The binder covers a long, mostly helical surface of an ATPase from unclassified Candidatus Arthromitus, where aliphatic and aromatic side chains alternate with charged ones. The binder is a 94-residue minibinder with three helices. All structures and binding effects here are computed; none are measured.

Target sequence: MDINVIQEIQRAEEQATLILDKSRDDSKKILNDALIRANNEYNTIIDLANIEYKKILQDYENQGKNAVTNLDSKHHTFEVSSISNDKRELAINKIMQEIINLWQ

Starting binder: MIEEIVEAIYKYLNNDDDDDDELEDVIKLVKKMSRKKKKKIMKKAKKLLKKAGKKDKKAAKKVIKAVKIAMKIAMLATMSFIILLFDLLSPSSS

Backbone model:
């Protein structure tokens, strides 16, 4: 067998090994980049949800206080007859169940 | 809409009758408010899922998980607000 043929076979084997190693490295890079992007999208959605949560509570607290103040000026508040804790708890429990069912 | 919910809670709390009609009015209005918030979040979620689904199945799974958490956070915000309204309309004696 000619020595030049043996050297050409060895060179072709070395080139094939380099191609396979590069392909493996490229695949690892693609996977890692996809995982980083997925993690960034996850964190962005959670951050936006937390910002929206705070905004909802702040806006609703202000609007609720204003609505109660307007109601008090119409009805002069109060009924000294204090409100039943049983009625309050019954309503809150029932409303919470309905909200949970709606968001399912 | 918040003013309507406040008036409905006020009516329920100040009615001596244990009539379910007033509580049902409160529930209707709260559900209407909650549906509006849910629709807003679902619209944003659909947009994000379309974008993620085109690129990578693993990214889409992460987006779905994040959307479920965001929905739970929004639900808790709504629940906290309803408790606040009841506290504002029925101040405990102090």
């Amino acid at each position: 067998m000619d020595i030049n043929v043996i050297q050409e076979i060895q060179r072709a084997e070395e080139q094939a090994t380099l191609i396979l190693d590069k392909s493996r490295d490229d695949s690892k890079k693609i996977l890692n980049d996809a995982l980083i992007r997925a993690n960034n999208e996850y964190n962005t959605i959670i951050d936006l949800a937390n910002i929206e949560y705070k905004k909802i509570l702040q806006d609703y607290e202000n609007q609720g206080k204003n609505a109660v103040t307007n109601l008090d000026s119409k009805h002069h508040t109060f009924e000294v007859s204090s409100i039943s804790n049983d009625k309050r708890e019954l309503a809150i429990n029932k409303i919470m169940q309905e909200i949970i069912n709606l968001w399912q | 809409m918040i003013e309507e919910i406040v008036e409905a809670i006020y009516k329920y709390l100040n009615n001596d009758d244990d009539d379910d009609d007033e509580l049902e009015d409160v529930i209707k209005l709260v559900k209407k408010m909650s549906r509006k918030k849910k629709k807003k979040i679902m619209k944003k979620a659909k947009k994000l899922l379309k974008k993620a689904g085109k690129k990578d199945k693993k990214a889409a799974k992460k987006v779905i998980k994040a959307v479920k958490i965001a929905m739970k956070i929004a639900m808790l915000a709504t629940m906290s607000f309803i408790i606040l309204l009841f506290d504002l309309l029925s101040p405990s004696s102090s």

Mutations are always in the binder. Each mutant is built from and compared with the reference, the leading design at that point, which begins as the starting binder.

Q: What does L89S do to the predicted strength of the complex?

A: It weakens it. L89, at the end of helix 3, rests against target V68, which the small, polar serine only grazes. Binder K37 also loses target Y60, and binder I27 loses target E98. The likely cause is a missing hydrophobic contact, so leucine stays.

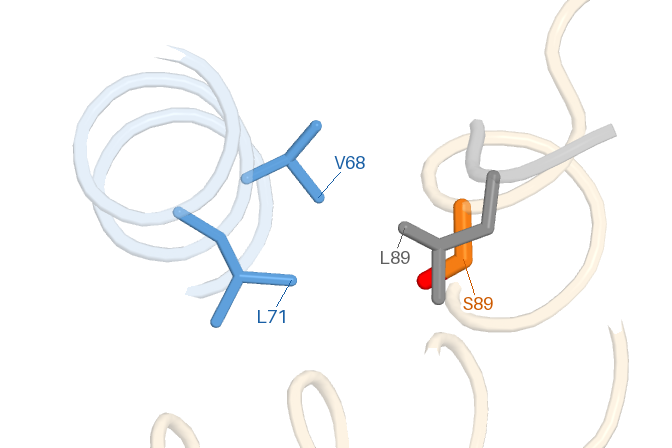
L89S beside target V68 and L71, with the old side chain in gray, the new one in orange and target residues in blue. In every panel, a dashed line is a polar contact in that particular model; the description keeps to bonds found in a majority of the models.

Q: Does K37W/S94Q compromise predicted binding relative to the reference?

A: No, it is an improvement. K37, in helix 2, touches and hydrogen-bonds to target Y60. Tryptophan keeps both interactions and spreads across target Y53, I56 and W103, a patch well suited to a broad aromatic ring. Binder E24 also gains a salt bridge to target K94. Neither residue at the binder's last position engages the target consistently, so K37W is the likelier contributor, though it is not tested alone. Both mutations enter the reference.

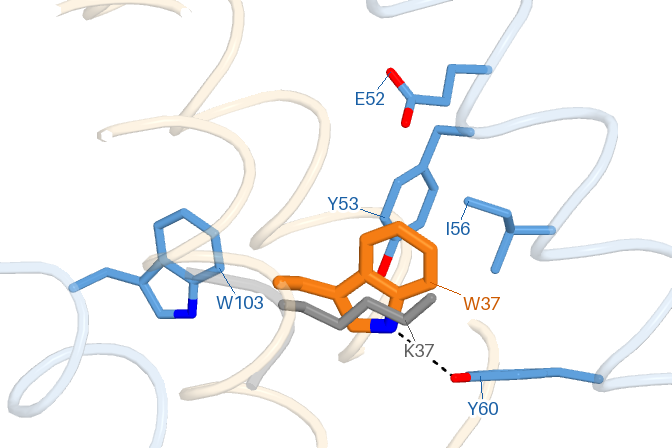
K37W with target E52, Y53, I56, Y60 and W103.

Q: Assume V30I is introduced. Is binding predicted to drop?

A: No, it is predicted to stay level. V30, in helix 2, meets target I99, and the longer isoleucine also reaches target I95. The salt bridge from binder E24 to target K94 disappears. Either branched hydrophobe seems to suit the site, and valine remains.

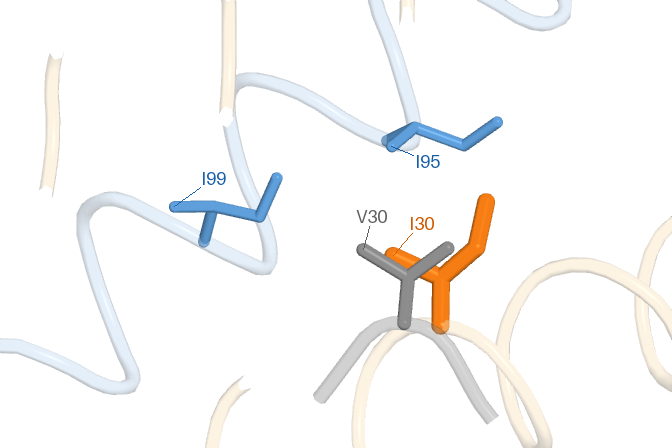
V30I with target I95 and I99.

Q: What is V67I expected to do to the interaction with the target?

A: Nothing notable; the interaction holds. At this helix 3 position, both side chains merely brush target I45, so the extra carbon probably has little to offer. Binder T78 and F86 pick up target I99 and R88, respectively, without evident benefit. The reference is unchanged.

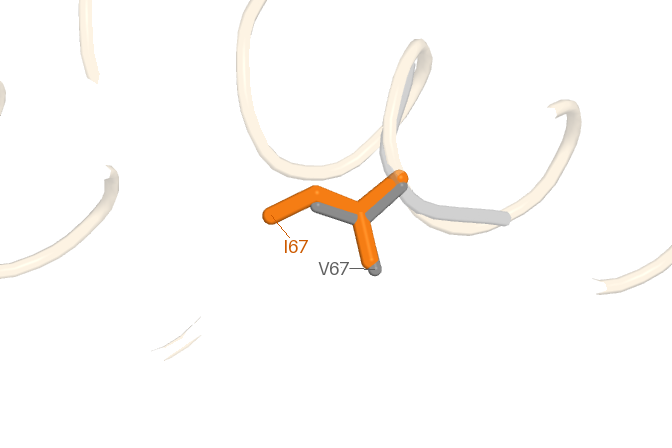
V67I, with no target residue near enough to draw.

Q: Does the E3A/W37R mutant retain, exceed or fall short of the reference's predicted binding?

A: It falls short. Arginine forms a salt bridge with target E52 and still touches I56, but gives up tryptophan's contacts with Y53, Y60 and W103. In helix 1, alanine hardly reaches target A67, against which E3 lies. Helix 3 also loses contacts with target Y42 and Y53. A salt bridge seems a poor trade for aromatic coverage, although E3A may share the blame. Neither is kept.

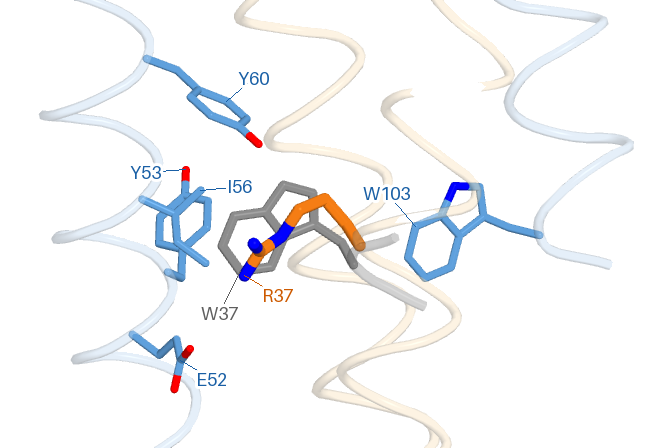
W37R with target E52, Y53, I56, Y60 and W103.

Q: Does K58R/V63P weaken binding in the model?

A: No, binding looks unaffected. Both sit early in helix 3. K58 only skims target L31, and arginine finds no lasting partner. Proline replaces valine's contact with target I45 with glancing ones to A38, E41 and I45, while binder K62 loses target A38. Proline can disrupt a helix, so the tolerance suggests that this edge of the interface is forgiving. The reference stands.

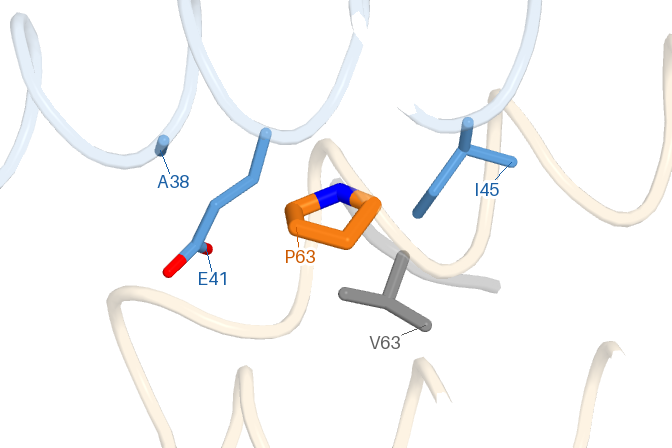
V63P with target A38, E41 and I45.

Q: What does V6I/L84R do to the predicted strength of the complex?

A: It weakens it. In helix 1, isoleucine meets the same target A67 and V68 as valine. In helix 3, arginine turns leucine's nonpolar contact with target E61 into a salt bridge. New contacts appear elsewhere, but binder L89 leaves target V68, the same contact weakened by L89S. That loss may matter, though it cannot be assigned to either mutation. Both are discarded.

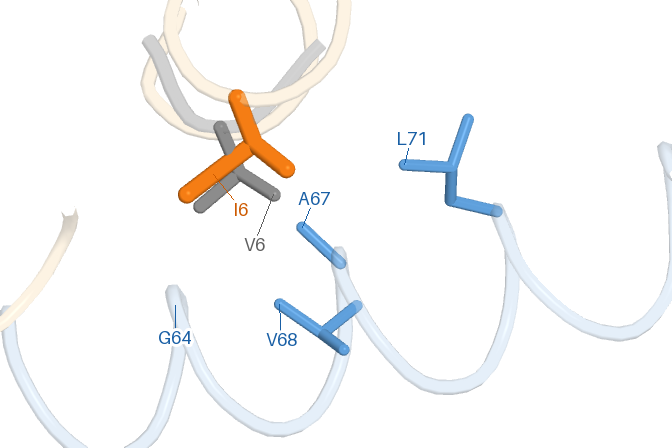
V6I with target G64, A67, V68 and L71.

Q: Does E7N/D56Y compromise predicted binding relative to the reference?

A: Yes, it does. E7, in helix 1, lightly touches target L71, K74 and H75, whereas asparagine brushes only L71. D56, in a loop, grazes target A34, and tyrosine settles against nothing. Binder K62 loses its hydrogen bond to target N39. Removing a negative charge near target K74 may hurt, but these faint contacts do not settle the cause. The reference stays.

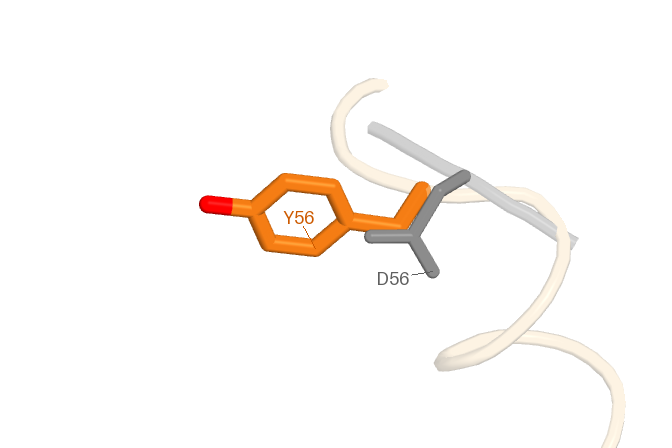
D56Y, with the old binder superimposed on the new pose and no target residue close enough to draw.

Q: Assume I2Q is introduced. Is binding predicted to drop?

A: Yes, it is predicted to drop. At the start of helix 1, glutamine touches target Y60 and Q63 just as isoleucine does. However, binder W37 loses its packing against Y60 and binder A74 loses target Y53, despite gains near target I95 and I99. A compact, branched hydrophobe may support this aromatic region better. I2 is retained.

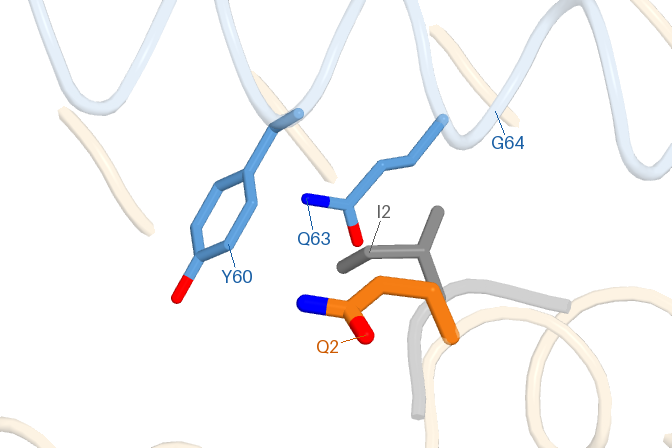
I2Q with target Y60, Q63 and G64.

Q: What is L23Q/V30D expected to do to the interaction with the target?

A: It loosens it greatly, and the binder can no longer be placed reliably, so the new contacts are unknown. In the reference, these helix 2 residues lie against target A91 and I99, respectively. Putting an amide and a charge against that nonpolar stripe probably costs hydration with little in return. Their separate effects are unresolved, and neither is kept.

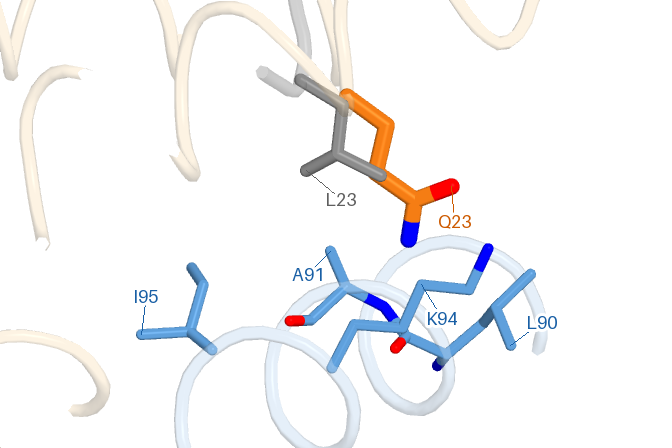
L23Q with target L90, A91, K94 and I95.

Q: Does the L84F mutant retain, exceed or fall short of the reference's predicted binding?

A: It exceeds it. Leucine in helix 3 touches target E61, while phenylalanine spans both E61 and K65. Binder V63 also gains target E41. Glutamate and lysine have nonpolar stems beneath their charged tips, and the ring plausibly covers these. That would fit the failure of arginine's salt bridge to help in V6I/L84R. L84F joins the reference.

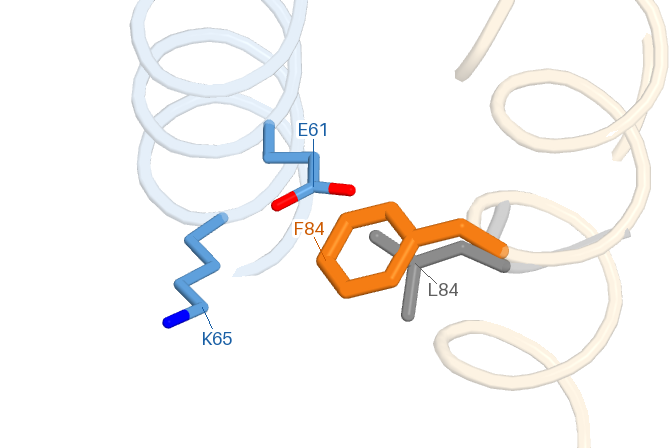
L84F with target E61 and K65.

Q: Does E3P/I73M weaken binding in the model?

A: No, it strengthens it. I73, in helix 3, touches target Y53, and the longer, flexible methionine extends to A49 and N50 as well. Proline keeps the contact with target A67 and sits in the first turn of helix 1, where it is usually well tolerated. Binder E7 gains a salt bridge to target K74, and binder W37 settles against Y53 again. Better filling by methionine is plausible, but either mutation could contribute. Both are carried forward.

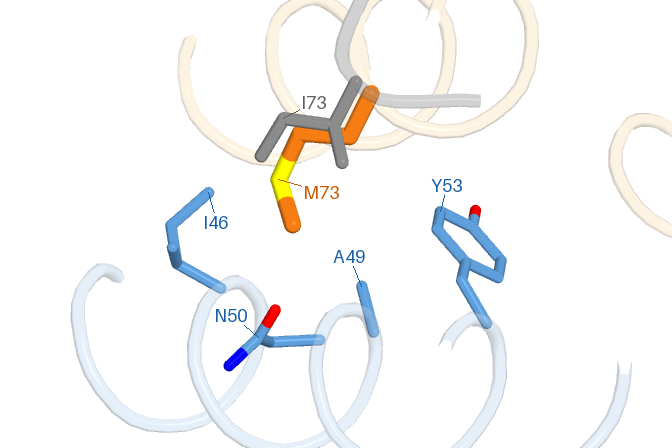
I73M with target I46, A49, N50 and Y53.

Q: What does I2F/L23V do to the predicted strength of the complex?

A: It weakens it sharply. Phenylalanine keeps target Y60 and Q63, and valine adds target I95 to leucine's contact with A91. Other contacts form too, yet binder P3, I41 and V63 lose target A67, Y53 and E41, respectively. Both replacements are hydrophobic, so a mismatch of shape may shift the binder, although the direct contacts do not explain so large a drop. The reference is unchanged.

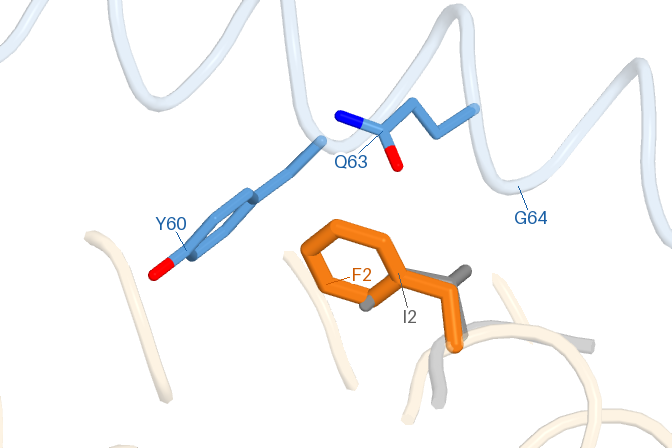
I2F with target Y60, Q63 and G64.

Q: Does S34W compromise predicted binding relative to the reference?

A: Yes, severely. S34, in helix 2, hydrogen-bonds to target W103. Tryptophan trades that bond for nonpolar contact with target L102 and W103. Although some new contacts form nearby, binder K38 and I41 both lose W103, and binder L13 loses target I83. The bulky ring probably crowds a site that is already well fitted. Serine stays.

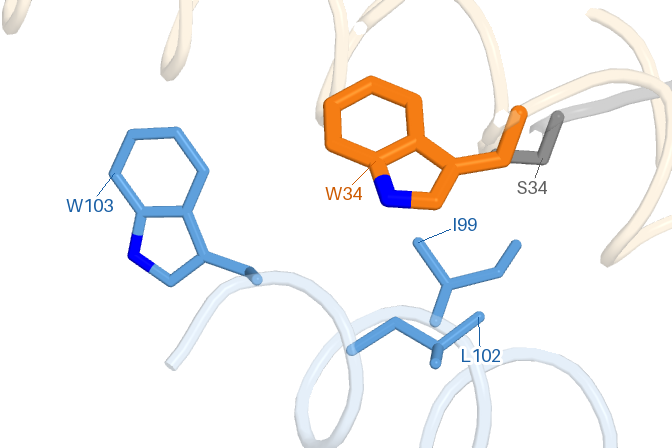
S34W with target I99, L102 and W103.

Q: Assume L13F/K65R is introduced. Is binding predicted to drop?

A: No, it is predicted to stay level. In helix 1, phenylalanine keeps leucine's contact with target I83 and adds R88. In helix 3, arginine lies against target Y42 as lysine does. Each swap preserves the general chemistry of its position, which may explain the tolerance. Neither is adopted.

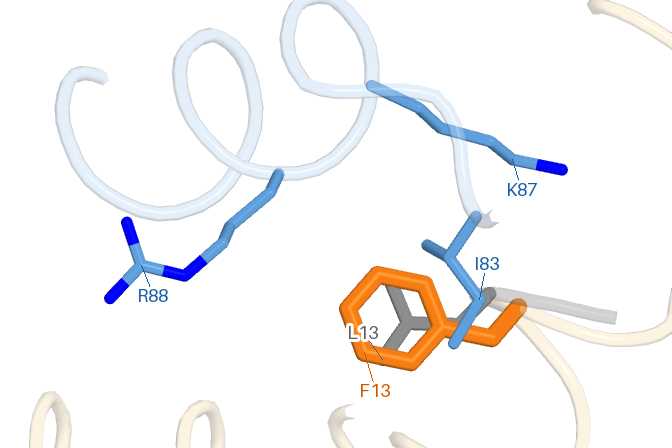
L13F with target I83, K87 and R88.

Q: What is I2M/K38L expected to do to the interaction with the target?

A: It loosens it considerably. Methionine adds target G64 to the contacts with Y60 and Q63, but binder P3 loses target A67, as with I2F/L23V. Binder I82 also loses target M96. In helix 2, leucine still touches target W103 but cannot make lysine's hydrogen bond to the backbone of L102. Both the lost bond and the altered shape at binder position 2 are suspects. The reference stands.

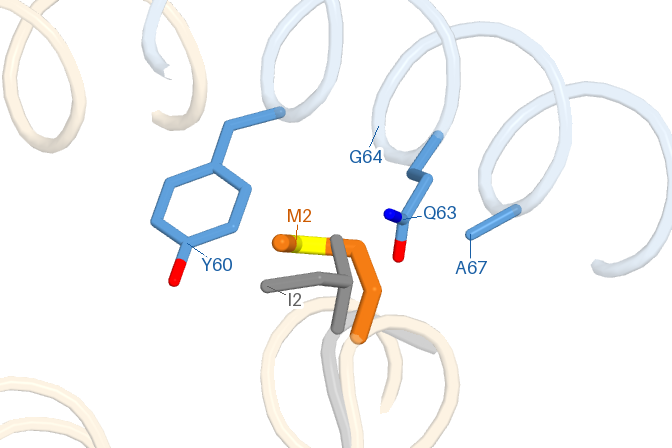
I2M with target Y60, Q63, G64 and A67.

Q: Does the E24R mutant retain, exceed or fall short of the reference's predicted binding?

A: It retains it. Reversing this helix 2 charge removes the salt bridge to target K94 and leaves arginine without a regular partner. The bridge from binder E7 to target K74 also goes, while binder V30 gains target I95. These charge pairs probably contribute little, as is common where water competes for them. E24 remains.

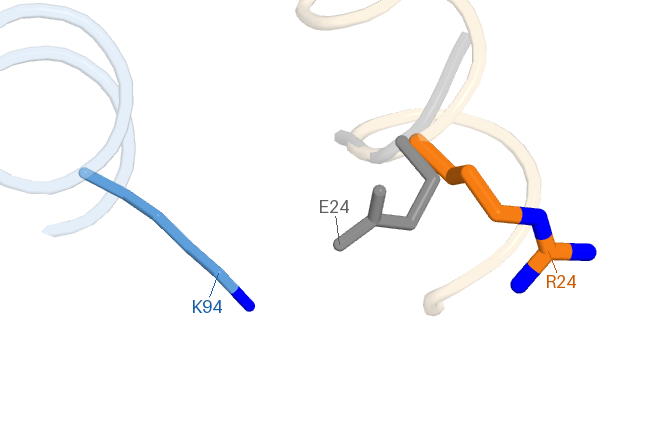
E24R with target K94.

The best design overall carries E3P/K37W/I73M/L84F/S94Q. It is predicted to bind far better than the starting binder, with a confidently modelled interface.

Final binder: MIPEIVEAIYKYLNNDDDDDDELEDVIKLVKKMSRKWKKKIMKKAKKLLKKAGKKDKKAAKKVIKAVKIAMKMAMLATMSFIIFLFDLLSPSSQ

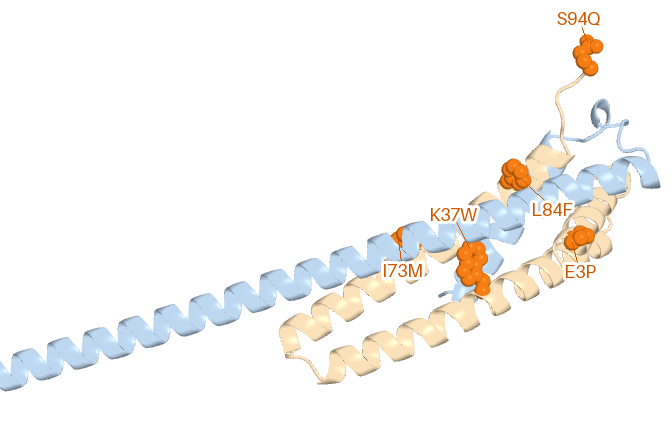
The whole final complex, with the target in pale blue, the binder in pale orange and side chains that differ from the start as orange spheres.

The predictions favor broad, well-fitted nonpolar coverage of this target. That means an aromatic ring at binder position 37 against target Y53 and I56, another at 84 across target E61 and K65, and leucine at 89 against target V68. Methionine at binder position 73, over target A49, N50 and Y53, also appears useful, though it and W37 each arrive with a second mutation. Binder positions 23 and 30 seem to need aliphatic side chains facing target A91 and I99. Position 2 does best as isoleucine beside target Y60, although only glutamine is tested there alone.

Around target L102 and W103, the predictions favor hydrogen bonds from a small serine at binder position 34 and, less certainly, lysine at 38. They argue against bulk at 34, polar replacements on the hydrophobic patches, and trading nonpolar coverage for salt bridges. Binder positions 24 and 67 look tolerant, and extra contacts help little unless the surrounding fit is preserved.